Client: My target is a thioredoxin-like fold domain-containing protein from Micrococcales, possibly just one domain of it. Its sequence is: MRTPATSPSARITVLSAPACHFCEDADAAIEAIGQDFAIEVEHLAIESPEGARLVAEHRPAMTPLVLVDGEFFSAGRLPRRKMIRMLSRRASDAETLALMNGVHRGQ

My starting binder is a nanobody: QVQLVESGGGLVQAEGSLRLSCLVSGDDVFFGAMGWYRQAPGKQREFVARIIAINLTKYADSVRGRFTISKDNSKKTLYLQMGSLQPEDTAVYYCRLLADGEYWGQGTQVTVSS

A model of the two together, with the target as the first chain:
Amino acid sequence: MRTPATSPSARITVLSAPACHFCEDADAAIEAIGQDFAIEVEHLAIESPEGARLVAEHRPAMTPLVLVDGEFFSAGRLPRRKMIRMLSRRASDAETLALMNGVHRGQ
Amino acid sequence: QVQLVESGGGLVQAEGSLRLSCLVSGDDVFFGAMGWYRQAPGKQREFVARIIAINLTKYADSVRGRFTISKDNSKKTLYLQMGSLQPEDTAVYYCRLLADGEYWGQGTQVTVSS
């Protein structure tokens, strides 16, 4: 059961291998992004049971495999621009929804 | 080329106000997280304020209620309205953009005299 007072704007899964330079780059990027954006990050090893399942499902050509909310996002070098733009749009959409809910509450 | 240029700093008396501006130039880079940091002599650079999207703001406790961050997407400009300024606010203020990378301006000096 989830117990959040607020939900994160994205759930990020990073599937990594040992001695993986792109994995280290992705970890650093996601840490920096998490300081500004509301994200929840899960790290999995390719050797883990869930990691093996994800490799079989997505068949990434390179590590890291990155999923957003369970859906394929990238494999190999993390596209920072793509991720930050996606998170920015979600933040804008959530802000718009919050304003609409204020209007719908009536006077 | 992405450039961030701060302006609006200067000397002001305590309890005064200043408005800092940060013009962001570069193709398709005015998105992501934008913010202000400051560094007083002999101290580490510290967070002041950050804005995401239209109005998702965060402030350092030391400036909450006195400073307001905003932006104008059409002018590609980030602002910091600083009110009720105190000598402790004296620092170089830096604009920061987290977009396809992390970018910083060269800073603008704010000096608050008693």

Where does it sit?

Consultant: On a largely helical surface of the target. Every structure and binding effect I describe is computed, not measured, and numbering is sequential along each chain.

The binder's Asp28 and Asp100 pair with the target's Arg81, and Asp28 also with Arg85. Its Arg50 and Arg96 pair with the target's Asp36. Its Phe31 and Leu98 lie against the target's Ile84, while CDR2 reaches Glu95.

Client: Does the starting design, our current lead, bind better with p.Asp28Arg + p.Asn55Gly?

Consultant: No, it is predicted to bind far worse, with no reliable placement on the target. In CDR1, Arg28 puts positive charge where aspartate paired with the target's Arg81 and Arg85, which could repel. In CDR2, glycine may loosen the loop where Asn55 made a backbone hydrogen bond to Glu95. Either could be responsible.

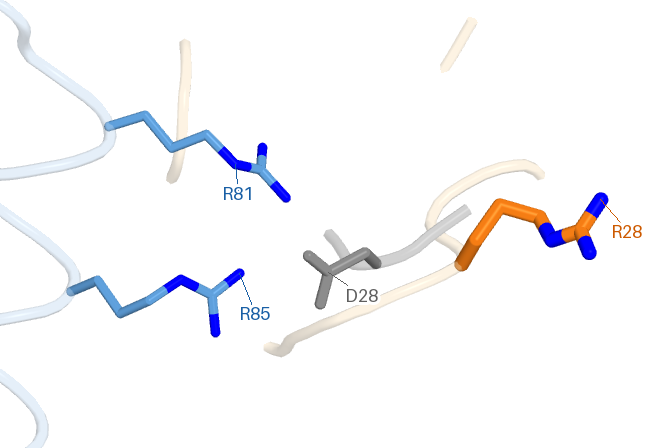
p.Asp28Arg is laid onto the earlier pose beside target Arg81 and Arg85, with the old side chain gray, the new one orange and target residues blue. These views use one predicted model apiece and draw its polar contacts as dashes; the discussion ignores those that don't recur across predictions.

Client: What consequence does p.Phe31Glu have for binding?

Consultant: Predicted binding becomes much weaker, and no convincing complex forms. The binder's Phe31 rests on the target's Arg81, Ile84 and Arg85. Glutamate might seem a match for those arginines, but their long stems and the isoleucine offer a greasy surface, which probably needs nonpolar cover.

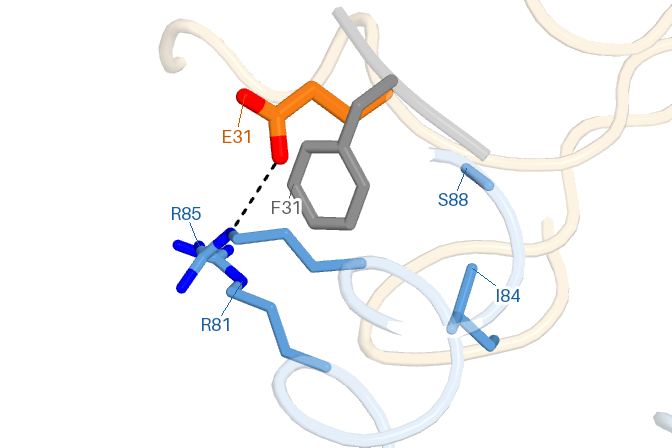
p.Phe31Glu is shown with target Arg81, Ile84, Arg85 and Ser88.

Client: Is binding worse or better with p.Ala33Val + p.Leu56Ile?

Consultant: Far worse in the prediction, which finds no dependable pose. The binder's Ala33 sits against the target's Asp36, and its Leu56 against Ala91 and Glu95. Both replacements branch close to the backbone and might crowd those contacts, though their effects can't be separated.

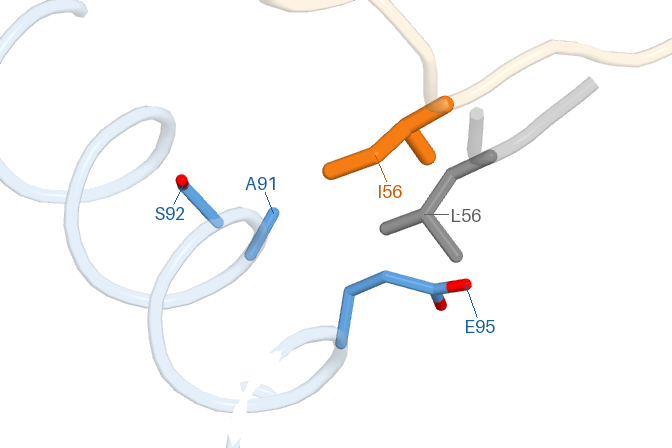
p.Leu56Ile appears beside target Ala91, Ser92 and Glu95.

Client: Does p.Asp28Asn + p.Gly32Lys strengthen or weaken the complex?

Consultant: It greatly weakens the modelled complex, leaving the pose uncertain. Asn28 keeps aspartate's shape without its charge. The binder's Gly32 makes a backbone hydrogen bond to the target's Ser88, and lysine adds a long, positive side chain at that close approach. Crowding is plausible, but this step doesn't isolate it.

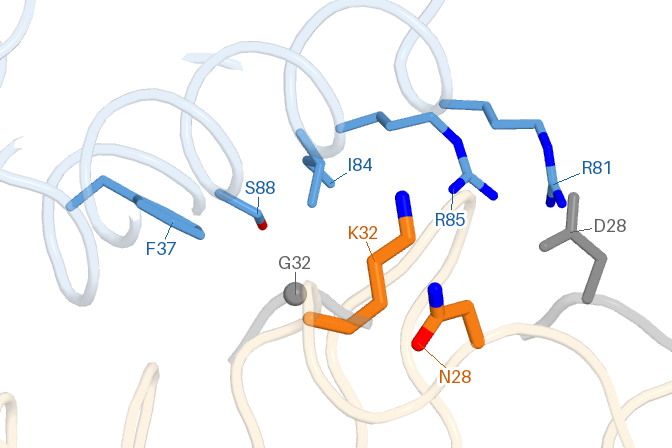
p.Gly32Lys and p.Asp28Asn are laid onto the earlier pose near target Arg81, Arg85 and Ser88.

Client: Would p.Leu56Arg + p.Leu98Ser make a better or a worse binder?

Consultant: A much worse one is predicted, with no settled pose. Two nonpolar contacts change together: the binder's Leu56 on the target's Ala91 and Glu95, and Leu98 in CDR3 on Ile84. Arginine could in principle pair with Glu95, but serine is probably too small and polar to cover Ile84.

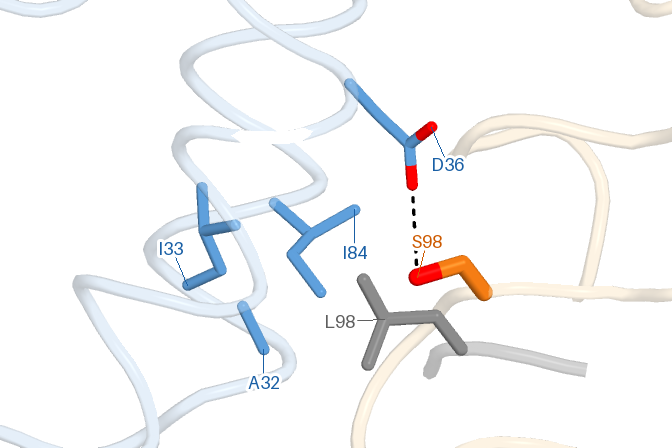
p.Leu98Ser is shown with target Ala32, Ile33, Asp36 and Ile84.

Client: Does it bind better with p.Gly32Asn alone?

Consultant: No, far worse by prediction, and it no longer docks convincingly. This isolates binder position 32. Glycine probably either leaves room for the backbone to reach the target's Ser88 or permits a loop shape that other residues resist. Both readings would also fit the lysine result.

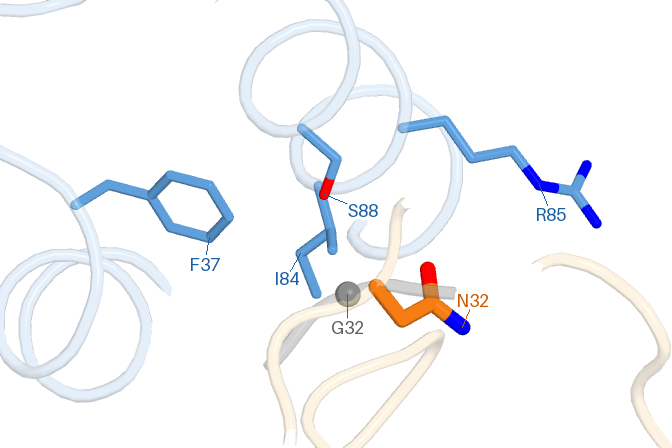
p.Gly32Asn appears among target Phe37, Ile84, Arg85 and Ser88.

Client: What does p.Phe31Tyr + p.Ile54Phe do to binding?

Consultant: Computed binding becomes far weaker, without a trustworthy pose. Tyrosine adds a hydroxyl to the ring lying on the target's Arg81, Ile84 and Arg85. Phenylalanine adds bulk where the binder's Ile54 touches Glu95 and bonds to it through the backbone. Either might disturb a close fit.

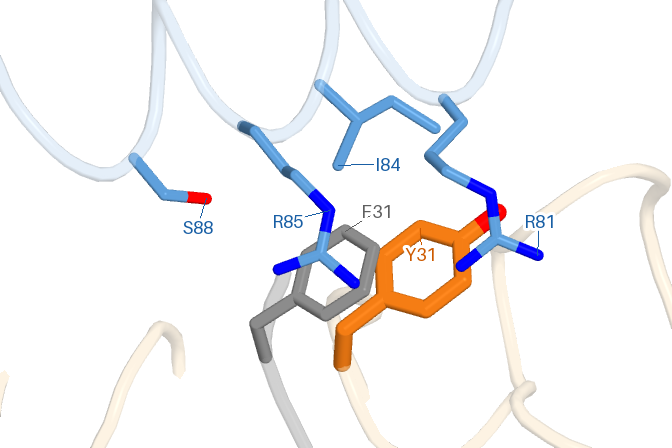
p.Phe31Tyr is drawn with target Arg81, Ile84, Arg85 and Ser88.

Client: Is binding worse or better with p.Gly32Pro + p.Asp100Asn?

Consultant: Much worse, the prediction says, and the binder has no clear position. Proline stiffens the backbone and removes its amide hydrogen where Gly32 bonded to the target's Ser88. Asn100 gives up CDR3's salt bridge to Arg81. Since replacing Gly32 can be enough by itself, we learn little about that bridge.

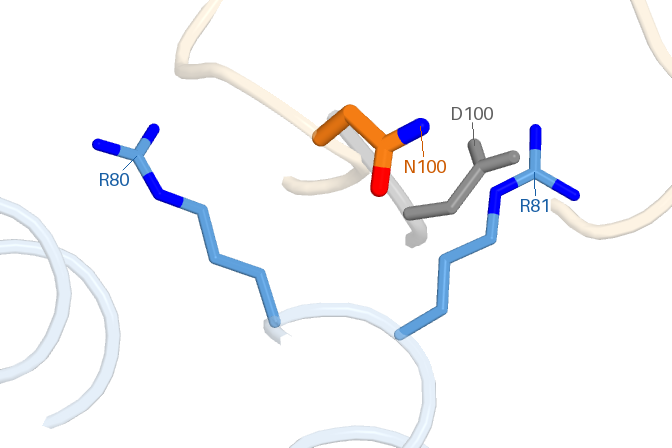
p.Asp100Asn is shown beside target Arg80 and Arg81.

Client: Does p.Phe31Leu + p.Asp100Tyr strengthen or weaken the complex?

Consultant: It sharply weakens the predicted complex, and no credible arrangement emerges. Leucine stays nonpolar but lacks Phe31's flat ring, while tyrosine cannot reproduce Asp100's salt bridge. Both original residues touch the target's Arg81, so the pair may undermine that contact from two sides.

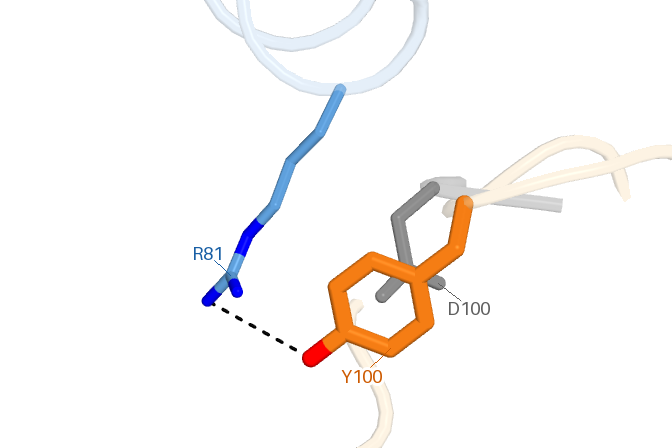
p.Asp100Tyr appears next to target Arg81.

Client: Do I get a better or a worse binder from p.Asp28Ile + p.Phe31Trp?

Consultant: The model gives a far worse one, which it cannot place reliably. Ile28 cannot form salt bridges with the target's Arg81 and Arg85, and tryptophan may be too large for Phe31's place on Ile84. Neither is isolated, so the current lead remains the starting design without a clear culprit here.

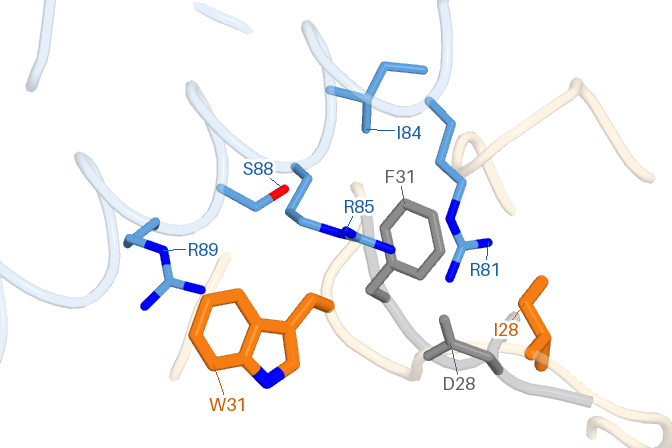
p.Phe31Trp and p.Asp28Ile are shown with target Arg81, Ile84, Arg85, Ser88 and Arg89.

Client: Does it bind better with p.Arg50Lys?

Consultant: Yes, better in the prediction, and this becomes the current lead. Lys50 in CDR2 keeps arginine's salt bridge to the target's Asp36 and adds a hydrogen bond to that residue's backbone. Its compact charged tip may fit more comfortably. Elsewhere, the binder's Phe30 gains contact with Arg85 and its Arg96 bonds to Gln35, while its Ile52 loses touch with Asp36.

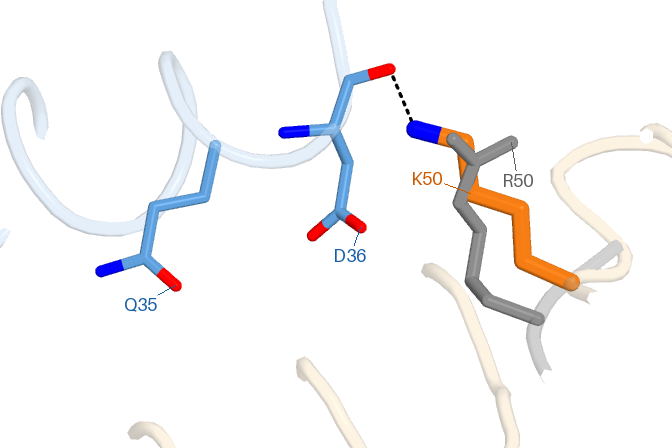
p.Arg50Lys is drawn with target Gln35 and Asp36.

Client: With Lys50 in place, what consequence does p.Ala53Gly + p.Ala99Val have?

Consultant: Predicted binding becomes stronger, so both join the current lead. Gly53, like alanine, only grazes the target's Ser88 and Ser92. Val99 brushes Arg80 and Arg81 as well as the Ile84 that alanine skimmed.

Those faint contacts explain little, but the pose shifts. The binder's Phe30 leaves Arg81, Ile84 and Arg85, its Phe31 settles on Arg81 and Ile84, and its Asp28 gains a salt bridge to Arg85. That reseating may be the benefit, though neither mutation can take sole credit.

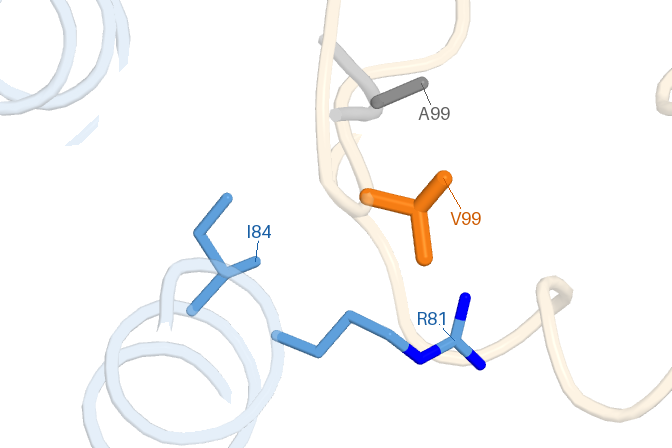
p.Ala99Val appears beside target Arg81 and Ile84.

Client: Is binding worse or better with p.Asp27Lys + p.Asp100Glu?

Consultant: Neither; it is computed to be about the same, and the current lead stands. Binder position 27 hardly reaches the target's Arg81 with either charge. Glu100 preserves both the packing and the salt bridge with Arg81, suggesting that either acid serves.

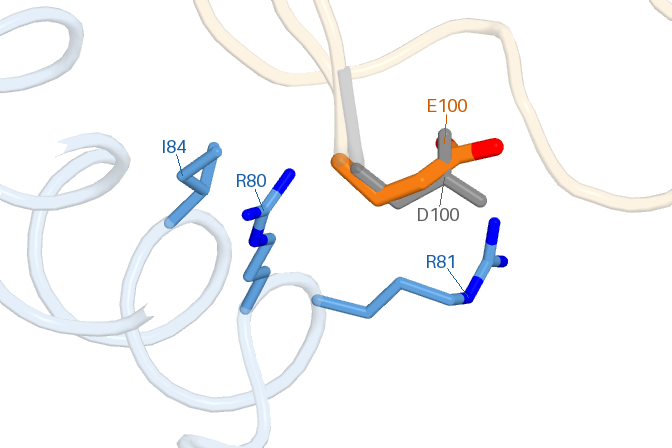
p.Asp100Glu is shown with target Arg80, Arg81 and Ile84.

Client: Does p.Ile52Tyr + p.Leu98Ile strengthen or weaken the complex?

Consultant: It weakens the modelled complex severely, leaving no well-defined pose, so neither is kept. The binder's Ile52 rests on the target's Phe37, where tyrosine may be too bulky. Its Leu98 lies on Asp36 and Ile84, and isoleucine's earlier branch could spoil that fit. The blame can't be divided.

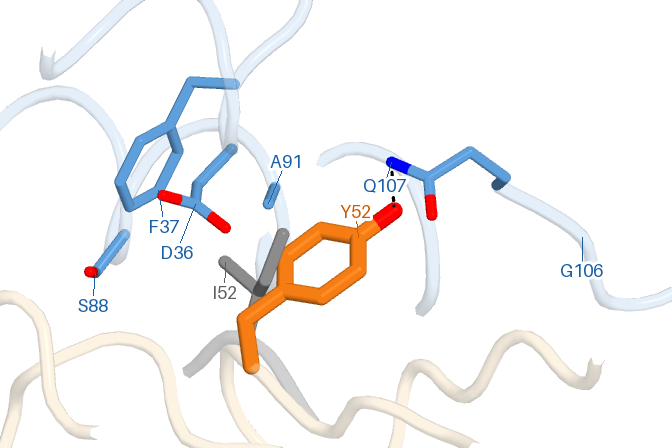
p.Ile52Tyr is drawn with surrounding target residues including Asp36, Phe37, Ser88 and Ala91.

Client: Would p.Met34Leu + p.Leu98Met give a better or a worse binder?

Consultant: A better one by prediction, and both enter the current lead. Met98 keeps leucine's contacts with the target's Asp36 and Ile84 and extends to Ala32 and Ile33. A flexible, unbranched chain seems to reach further across this mostly nonpolar patch. Binder position 34 makes no lasting target contact before or after, though Leu34 could help indirectly.

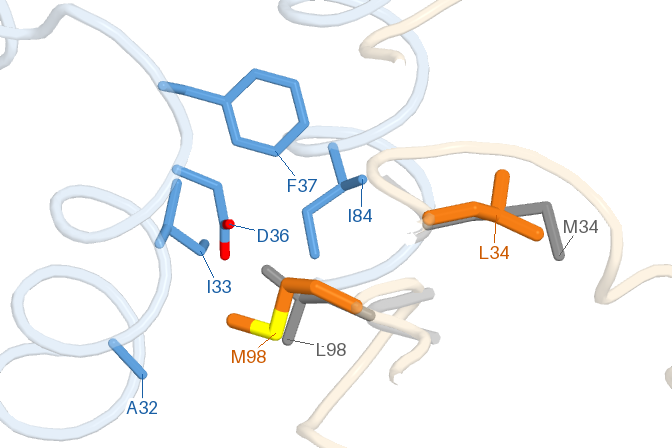
p.Leu98Met and p.Met34Leu are shown with target Ala32, Ile33, Asp36, Phe37 and Ile84.

Client: Does that version bind better with p.Asp28Asn + p.Val29Thr?

Consultant: No, predicted binding is about the same, and we keep the current lead. Asn28 retains the backbone hydrogen bond to the target's Arg81 and trades the salt bridge to Arg85 for a hydrogen bond. Thr29, like valine, only skims Arg81. The charge at 28 looks dispensable here, which points toward Lys32 as the trouble in the earlier pairing, albeit in a different background.

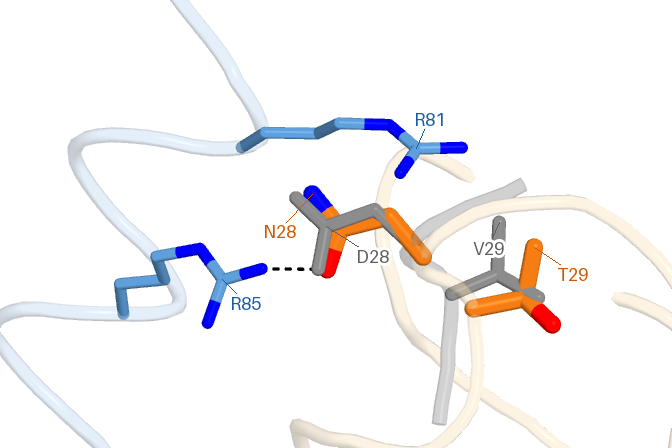
p.Asp28Asn and p.Val29Thr appear beside target Arg81 and Arg85.

Client: What consequence does p.Asp28Thr + p.Arg96Lys have?

Consultant: Essentially none for predicted binding, so neither is adopted. Thr28 loses aspartate's bonds to the target's Arg81 and Arg85, while Lys96 maintains the salt bridge to Asp36. The binder's Phe31 exchanges contact with Arg81 for Ser88, and its Lys50 picks up a bond to Asp36's backbone. Gains and losses may cancel.

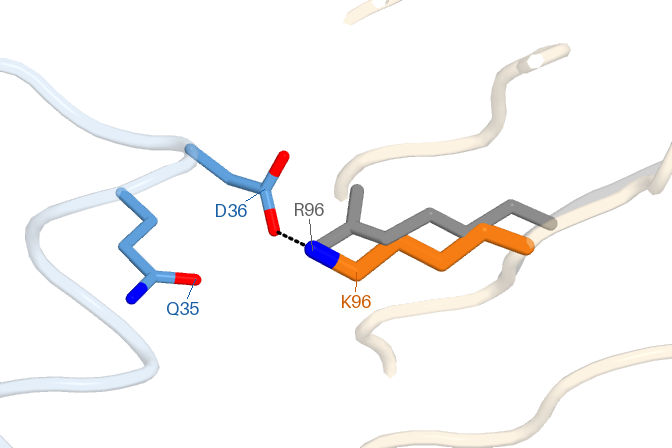
p.Arg96Lys is shown with target Gln35 and Asp36.

Client: Which design comes out best overall?

Consultant: The one carrying p.Met34Leu + p.Arg50Lys + p.Ala53Gly + p.Leu98Met + p.Ala99Val. It is predicted to bind far better than the start, with a confidently modelled interface. Its sequence is: QVQLVESGGGLVQAEGSLRLSCLVSGDDVFFGALGWYRQAPGKQREFVAKIIGINLTKYADSVRGRFTISKDNSKKTLYLQMGSLQPEDTAVYYCRLMVDGEYWGQGTQVTVSS

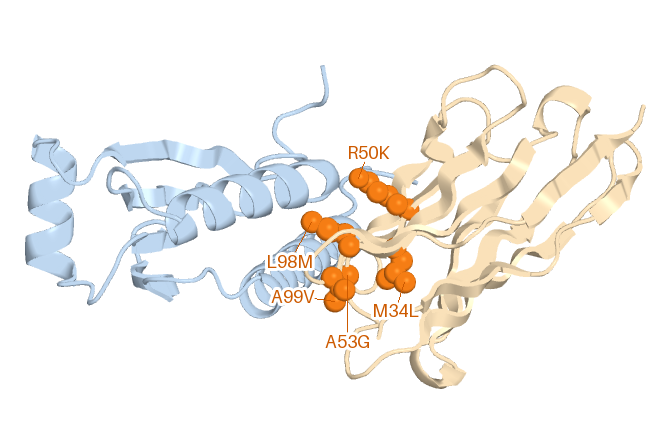
The whole final complex shows the target in pale blue, the binder in pale orange and side chains differing from the start as orange spheres.

Client: So what does this target want from a binder?

Consultant: The predictions favor positive charges at binder positions 50 and 96 around the target's Asp36, with lysine preferred at 50 and either lysine or arginine at 96. Opposite Arg81, they support an acid at 100. Asp28 pairs with Arg85, but neutral polar residues can stand in.

For packing, they favor Phe31 against the target's Arg81 and Arg85, and Met98 across Ala32, Ile33, Asp36 and Ile84. The best design also keeps Ala33 and Ile52 on Phe37, with binder residues 54 to 56 along Ser92, Glu95 and Thr96. Leu34, Gly53 and Val99 come from favorable pairs, their individual value unknown.

The clearest things to avoid are replacing Gly32 and putting an acid at 31. Other substitutes for Phe31, arginine at 28, extra bulk at 33, 52 or 54, replacements for Leu56, and serine or isoleucine at 98 are suspect too, though each fares poorly only as part of a pair.